# Fitting a minibinder to a Chlorovirus ankyrin repeat protein

The target, an ankyrin repeat protein from Chlorovirus: MTNTLTDKMSSSYMYSIERKFDLLLMAIIHRIDNNMSTDNWFEQGFKMIEKYPSLLEVSTPVYKVSTGNVPYDFLDICALYHTDFPSIADKFEGIHRSTRPMIDVLMNEDISRAKMLLRHGFEIVKDCGYCIYCKHDERFNRGELDLIDLLIEHKKYESIKFIKEVISEETLLKRDVEYRGKYMYDRLMNIF

The starting minibinder, 93 residues long: MRLPALLLIKNDDDGEVELEAAEVDVDEGDVEDLDDEDDEDRILVEVDLELLGRDYTVNVVVGEDDEEEFIERLEAKLRELVGKPVQIIFFGE

Structure prediction before any mutation:
């Protein structure tokens, strides 16, 4: 359901550049969902960002029936869906990498893309609260359950195996100051 | 010219807005049947698109470089042909 679009049912000539970009992101997701080419849409997105760099802050809701919507920005969408992200990664130099693309890729067990995202500054972090898979699940939102719990609940065993190969205790401890990082790492090592 | 566009279609059955992200062919031509000086700045725009599994060809006569008039007339024609309110957003130039 895309109820936010009802508020956008005005003449297209009335849209601000930010609204047009939000709609462009939504169109890319729609074409991805329907297995249609996105090359021309990504190209237009890069042209618009070149002219208006602040559009990098614009997001569009990505909807799942069970959890509602979560805002994704252009970098998230490129990281998830652009067929050649390494070739465009320099366009996002200095831009904050959210946790959303890595969580999605791990939930889909796309290990090849997970490896690519690691090389381009996306990180595996324990906190997955308010992500598109656990929005409205207070156990995750309150930090009682973490990314490993999410992957176990959904039986994403190839992703868990991958995390065990690439993550270090030091990396987890730095991110989850002394309390939760060590807990996550110990649990990960005891699953298999 | 083929442009990426998003079409917003209001469904009568549930009041929901349906999305179609389509590549739309837009071609400009001359208008030979206009006969005053204001009409010398007018162009015929042919728009070809696939929407909801059907192919449509829409022709509108608009002022040169008048994007507002183009969109308004195109949306009006699409509403007639589709039988539902349609809004179109182009992402190219």
């Amino acid at each position: 359901m895309t109820n936010t679009l009802t508020d956008k049912m005005s003449s297209s000539y009335m849209y601000s550049i930010e609204r047009k970009f939000d709609l462009l992101l939504m169109a890319i997701i729609h074409r991805i969902d329907n297995n249609m080419s996105t090359d021309n849409w990504f190209e237009q997105g890069f042209k618009m960002i070149e002219k208006y760099p602040s559009l990098l802050e614009v997001s569009t809701p990505v909807y799942k029936v069970s959890t509602g919507n979560v805002p994704y920005d252009f970098l998230d969408i490129c990281a998830l869906y652009h067929t050649d992200f390494p070739s465009i990664a320099d366009k996002f130099e200095g831009i904050h990498r959210s946790t959303r693309p890595m969580i999605d890729v791990l939930m889909n067990e796309d290990i090849s893309r997970a490896k690519m995202l690691l090389r381009h500054g996306f990180e595996i972090v324990k906190d997955c609260g308010y992500c598109i898979y656990c929005k409205h699940d207070e156990r995750f939102n309150r930090g009682e359950l973490d990314l490993i719990d999410l992957l176990i609940e959904h039986k994403k065993y190839e992703s868990i195996k991958f995390i065990k190969e690439v993550i270090s205790e030091e990396t987890l401890l730095k991110r989850d100051v002394e309390y939760r990082g060590k807990y996550m790492y110990d649990r990960l090592m005891n699953i298999f | 010219m083929r442009l990426p566009a998003l079409l917003l279609i209001k469904n009568d059955d549930d009041g929901e807005v349906e999305l179609e992200a389509a590549e739309v062919d837009v071609d400009e031509g001359d208008v030979e049947d206009l006969d005053d000086e204001d009409d010398e700045d007018r162009i015929l725009v042919e728009v070809d698109l696939e929407l909801l599994g059907r192919d449509y060809t829409v022709n509108v006569v608009v002022g040169e470089d008048d994007e507002e008039e183009f969109i308004e007339r195109l949306e009006a024609k699409l509403r007639e042909l589709v039988g539902k309110p349609v809004q179109i957003i182009f992402f190219g130039e």

The site is mostly helical. Binder strands lay Leu6, Ala21, Ile89 and Phe91 across a patch around target Leu23, Leu24 and Ala27, while binder Pro4 meets target Asn40, Trp41 and Gln44. All structures and outcomes here come from computation, not experiment. Each step alters the working design, the best so far, and replacements always refer to the binder.

## Step 1

Is the A21V, F91Y variant predicted to improve on the starting design?

Result: No, it is a setback. Ala21 in strand 2 lies against target Ala27, His30 and Arg31, and Phe91 in strand 5 against target Lys20, Leu23, Leu24 and Gln44. The variant cannot be placed reliably. Added bulk may crowd the interface, but either replacement could be responsible.

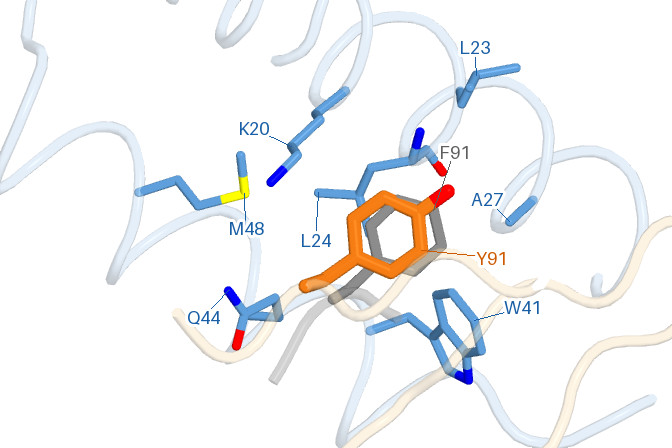
F91Y near target Lys20, Leu24 and Gln44, with the old side chain gray, the new one orange and target residues blue. The close-ups each come from a single predicted structure, whose polar contacts are dashed; the text counts only contacts that most of the models share.

## Step 2

Should I88R be expected to bind worse than the working design?

Result: Yes, its predicted binding is worse. Ile88 in strand 5 has no lasting target contact, yet arginine leaves the pose uncertain. The contacts do not explain why.

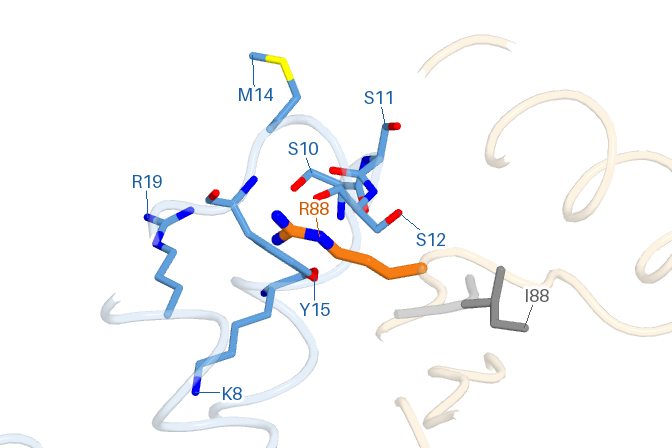
I88R near target Ser10, Ser12 and Tyr15.

## Step 3

Where does the L6Y, L8M variant land in the predictions?

Result: Below the working design. In strand 1, Leu6 rests on target Leu23 and Ala27, and Leu8 grazes target Tyr15. No dependable pose remains. Tyrosine may be too large here, though its effect is not isolated.

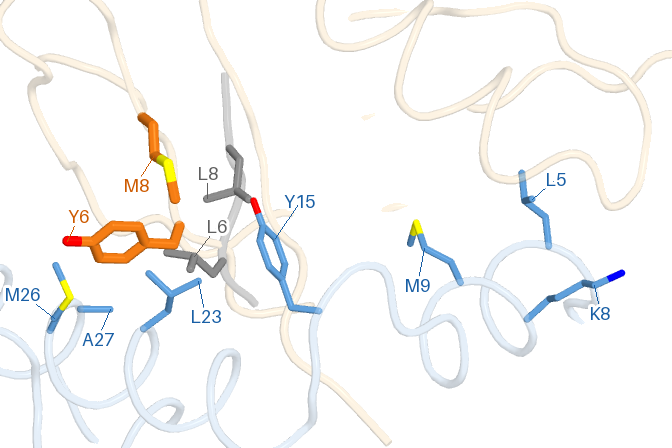
L6Y and L8M near target Tyr15, Leu23 and Ala27.

## Step 4

Is K10M with F91L a predicted improvement?

Result: No, it loses ground, and its placement is unclear. Binder Lys10 has no regular partner, so the likelier cause is losing the broad ring of binder Phe91, which covers target Leu23 and Leu24.

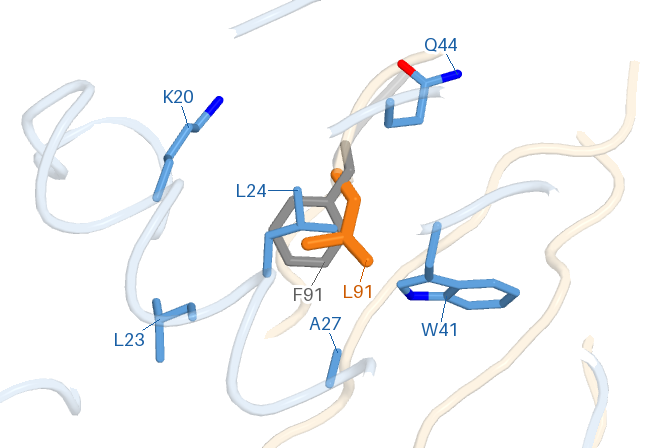
F91L near target Lys20, Leu23 and Leu24.

## Step 5

Should V17F weaken predicted binding?

Result: Yes, it fares worse. Val17 in strand 2 does not consistently reach the target, and the larger phenylalanine gives no trustworthy pose. The contacts offer no reason.

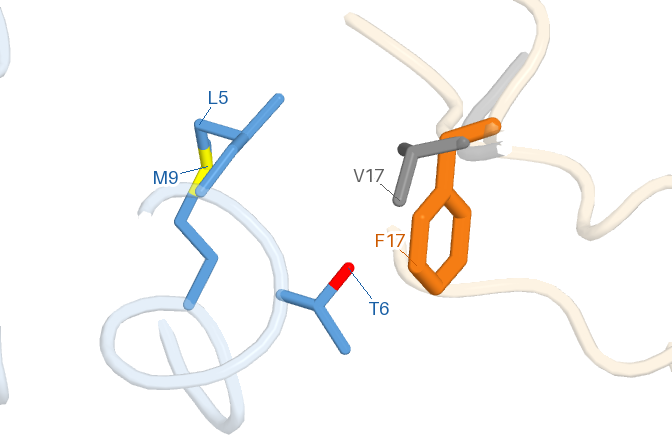
V17F near target Leu5, Thr6 and Met9.

## Step 6

Where is L6E predicted to land relative to the working design?

Result: Below it, with no settled pose. The binder leucine covers nonpolar target Leu23 and Ala27, where a charged glutamate would probably shed water without gaining a partner.

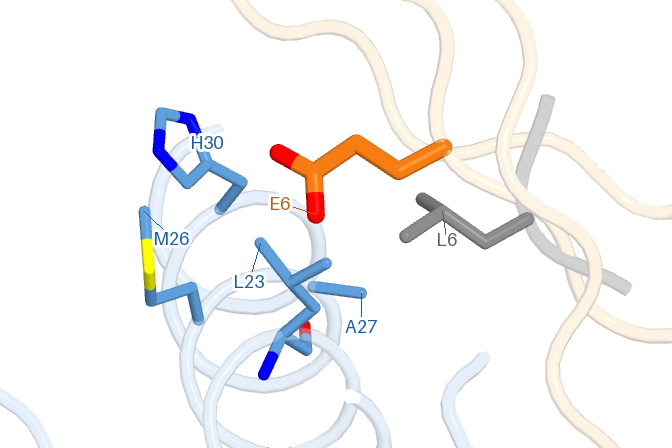
L6E near target Leu23, Met26 and Ala27.

## Step 7

Do I71M and G92T together improve the prediction?

Result: No, they worsen it and leave the docking uncertain. Ile71 in helix 1 lacks a steady partner, and loop residue Gly92 only brushes target Gln44. Losing glycine's flexibility might matter, but the contacts cannot say.

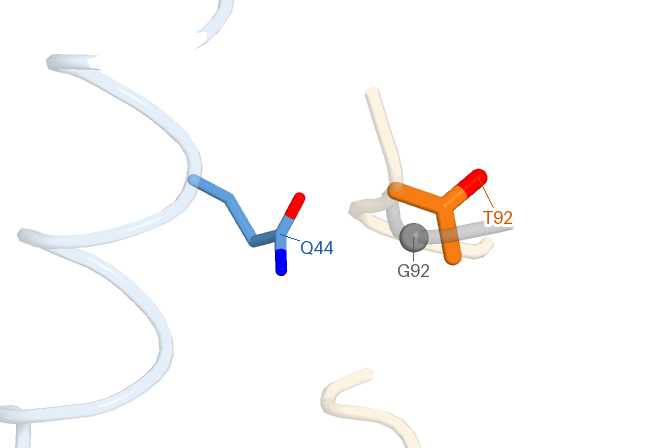
G92T near target Gln44.

## Step 8

Is the I71L, I89M variant expected to bind worse?

Result: Yes, worse than the working design. Ile89 in strand 5 nestles against target Tyr15, Lys20 and Leu23, whereas the variant finds no clear position. Flexible methionine may fit less snugly than branched isoleucine, although I71L could contribute.

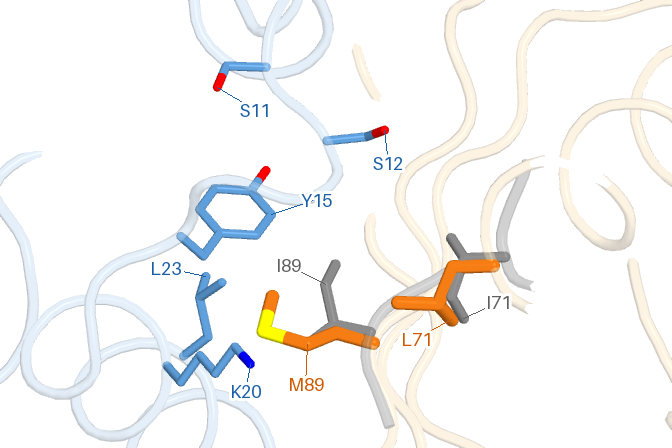
I89M and I71L with target Tyr15, Lys20 and Leu23.

## Step 9

Where do the predictions put I88K?

Result: Below the working design. Like arginine, lysine unsettles the pose although binder Ile88 has no firm contact to lose. A long, positive side chain may suit this strand position poorly.

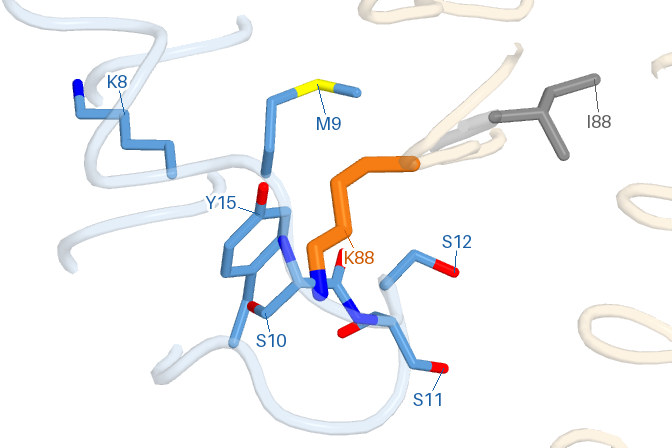
I88K near target Lys8, Ser12 and Tyr15.

## Step 10

Is P4V with I88V predicted to be an improvement?

Result: No, a move backward. Pro4 in strand 1 sits against target Asn40, Trp41 and Gln44, while binder Ile88 has no steady partner. The variant docks unreliably, and neither replacement can be singled out.

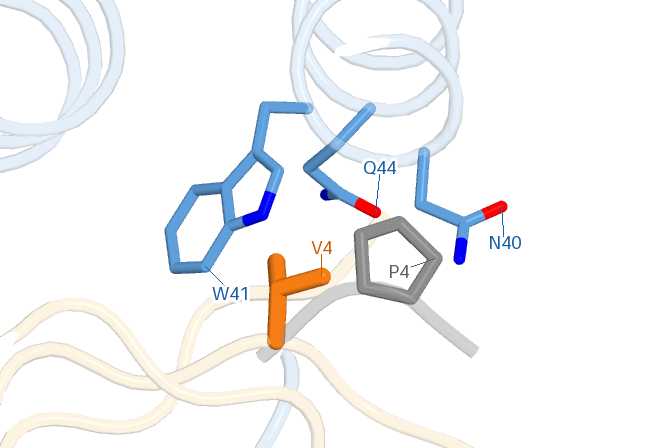
P4V near target Asn40, Trp41 and Gln44.

## Step 11

Should the Q87R, G92E variant be expected to bind worse?

Result: No, it is predicted to bind better, and both replacements are kept. The pose shifts. In strand 5, Gln87 hydrogen-bonds to target Tyr15, whereas Arg87 bonds to the backbone of target Ser10 and leans on Ser12. Where binder Gly92 skims target Gln44, Glu92 lies against target Ile17 and forms a salt bridge with Lys51. Longer reach and charge pairing plausibly help, though the credit cannot be divided.

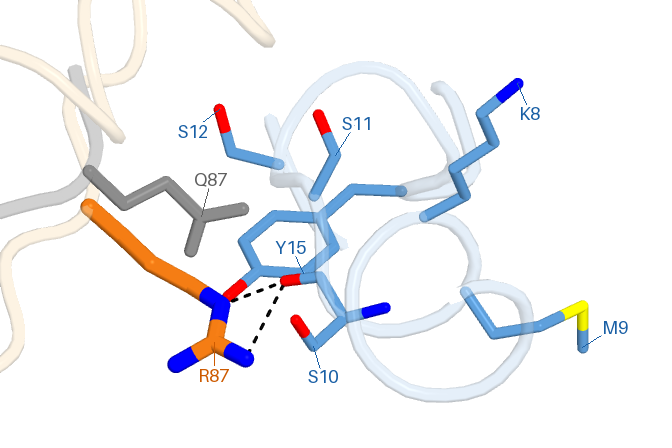
Q87R near target Ser10, Ser12 and Tyr15.

## Step 12

Where is P4A with A22L predicted to land against the new working design?

Result: Far below it, without a reliable pose. Alanine offers less surface to target Trp41 than binder Pro4 does. Ala22 in strand 2 just reaches target Arg31 and Trp41, and leucine might crowd them. Either change could hurt.

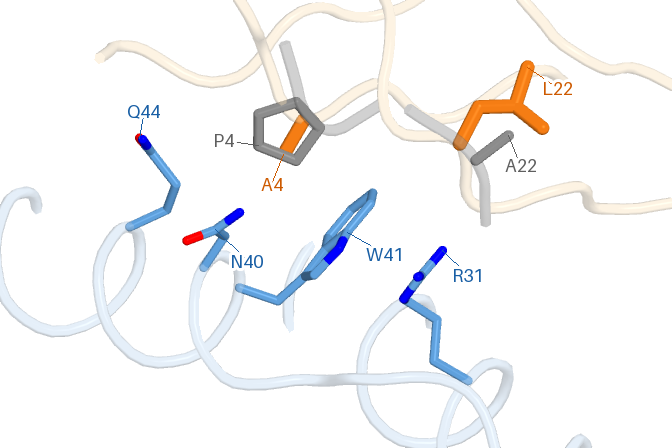
P4A and A22L near target Arg31, Trp41 and Gln44.

## Step 13

Does E67M with E92M improve the prediction?

Result: No, it is a large setback, with no clear placement. Glu67 in helix 1 rests on target Tyr13, and binder Glu92 pairs with target Lys51. Neutral methionine cannot keep that salt bridge, which may explain part of the loss.

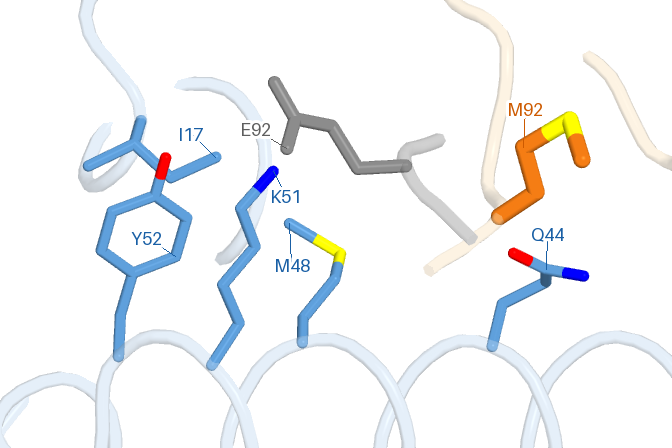
E92M near target Ile17, Met48 and Lys51.

## Step 14

Should I88A lower predicted binding?

Result: No, it stays about the same, and the replacement is not kept. In the shifted pose, binder Ile88 hydrogen-bonds to target Ser12 through its backbone, which alanine also does. Binder Glu23 gains contact with target Arg31. Bulk at position 88 appears dispensable in this design.

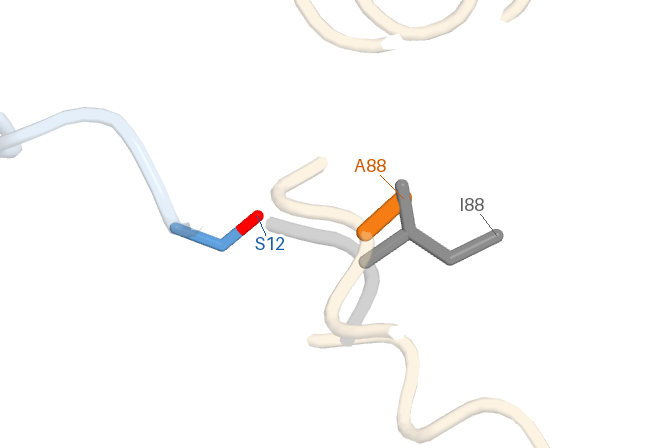
I88A near target Ser12.

## Step 15

Where does the E67D, E72H variant fall in the predictions?

Result: Far below the working design, with its pose in doubt. In helix 1, Glu67 contacts target Tyr13 and Glu72 grazes target Ser11. Shorter aspartate may miss the tyrosine, but histidine also removes a negative charge, so the cause stays open.

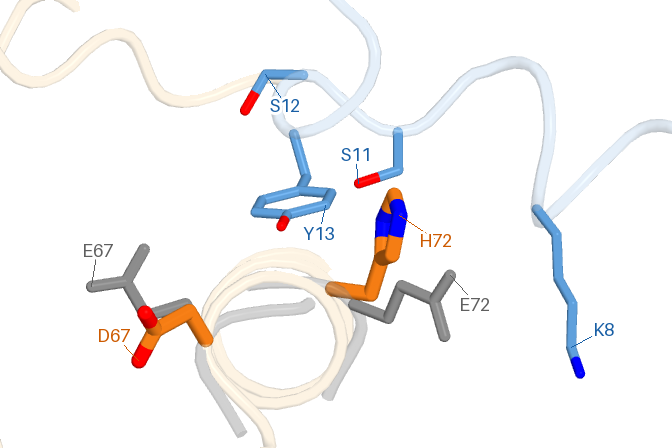
E72H and E67D near target Ser11 and Tyr13.

## Step 16

Is P4L predicted to improve on the working design?

Result: Yes, and it is carried forward. Binder Leu4 meets the same target residues as proline: Asn40, Trp41 and Gln44. Elsewhere, binder Leu19 stops packing against target His30. No new partner explains the gain, but leucine may fill the space beside the tryptophan better. Smaller valine and alanine both lose here, though each comes with a second replacement.

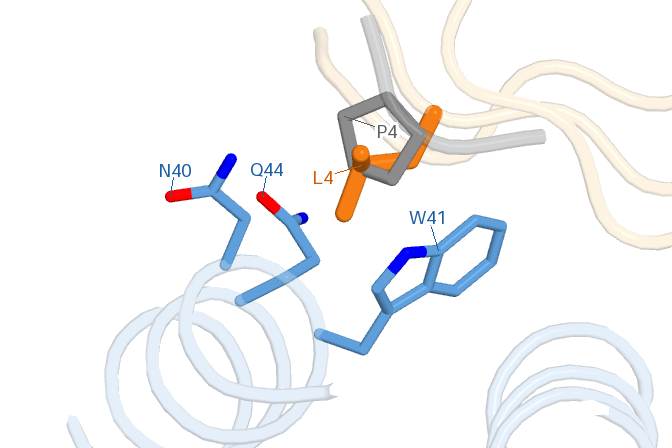
P4L near target Asn40, Trp41 and Gln44.

## Step 17

Is R87Q with F91K expected to bind worse?

Result: Yes, predicted binding is far worse, and no dependable pose emerges. Binder Arg87 hydrogen-bonds to the backbone of target Met9 and Ser10, while binder Phe91 covers target Leu23, Leu24, Trp41 and Gln44. Burying lysine's charge there is probably costly, and losing the arginine may add to it.

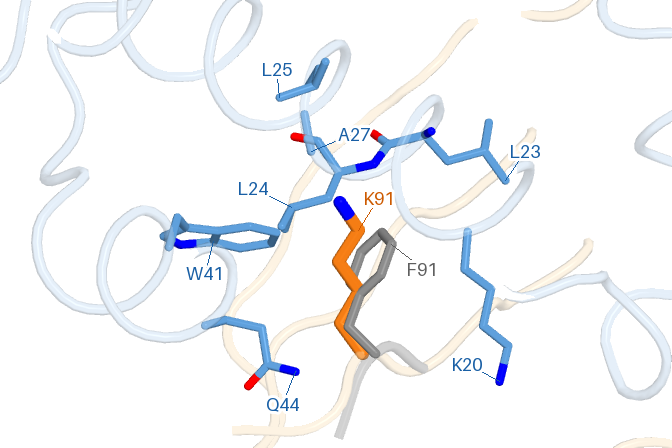
F91K near target Leu23, Leu24 and Trp41.

## Step 18

Where is L6V with F91Y predicted to land relative to the working design?

Result: Far above it, and both are kept. Binder Val6 retains target Leu23 but releases Ala27. Binder Tyr91 adds hydrogen bonds to the backbone of target Lys20 and Leu24. It still packs against target Leu24 and Gln44, while trading Leu23 and Trp41 for Lys20 and Met48. Binder Leu19 settles onto target Met26, Ala27 and His30.

The smaller valine may let the sheet seat more closely while tyrosine's hydroxyl anchors it. F91Y also appears in the losing pair of step 1, so its value may depend on its companions. Neither step isolates it.

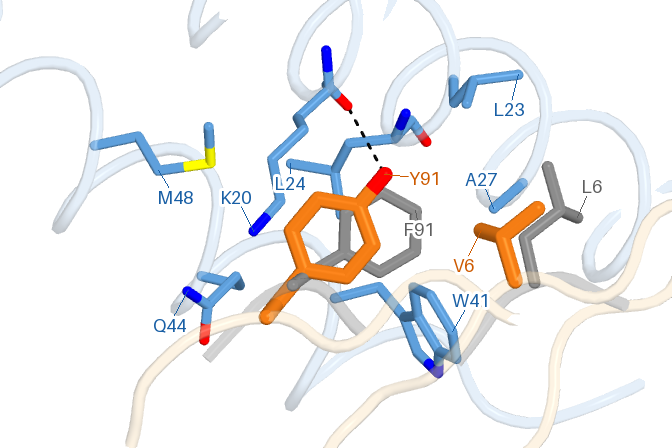
F91Y and L6V near target Lys20, Leu23, Leu24 and Met48.

## The resulting design

The best design carries P4L, L6V, Q87R, F91Y and G92E. It is predicted to be far better than the start, with a confidently modelled interface.

Its sequence: MRLLAVLLIKNDDDGEVELEAAEVDVDEGDVEDLDDEDDEDRILVEVDLELLGRDYTVNVVVGEDDEEEFIERLEAKLRELVGKPVRIIFYEE

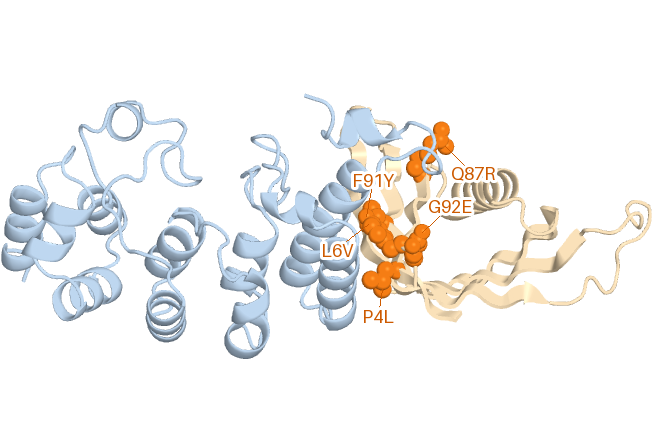
The whole final complex, with the target pale blue, the binder pale orange and side chains that differ from the start as orange spheres.

## What this target wants

The predictions favor a mostly nonpolar binder sheet over the target's helices: leucine at binder position 4 beside target Trp41, Val6, Leu8 and Ile89 around target Leu23, and Leu19 and small Ala21 over target Ala27. Binder position 91 does best with an aromatic ring, especially tyrosine paired with Val6.

Around this core, they favor acidic side chains that meet positive ones: binder Glu23 with target Arg31, and binder Glu92 with target Lys51. Binder backbone hydrogen bonds to target Lys20, His30, Arg31 and Gln44 complete the fit. Binder Arg87 arrives in a winning pair but is not among the final contacts.

The predictions disfavor glutamate at binder position 6, phenylalanine at 17 and positive charge at 88. Less certainly, since they appear only in paired replacements, tyrosine at 6, leucine or lysine at 91 and changes to binder Glu67 also look worth avoiding.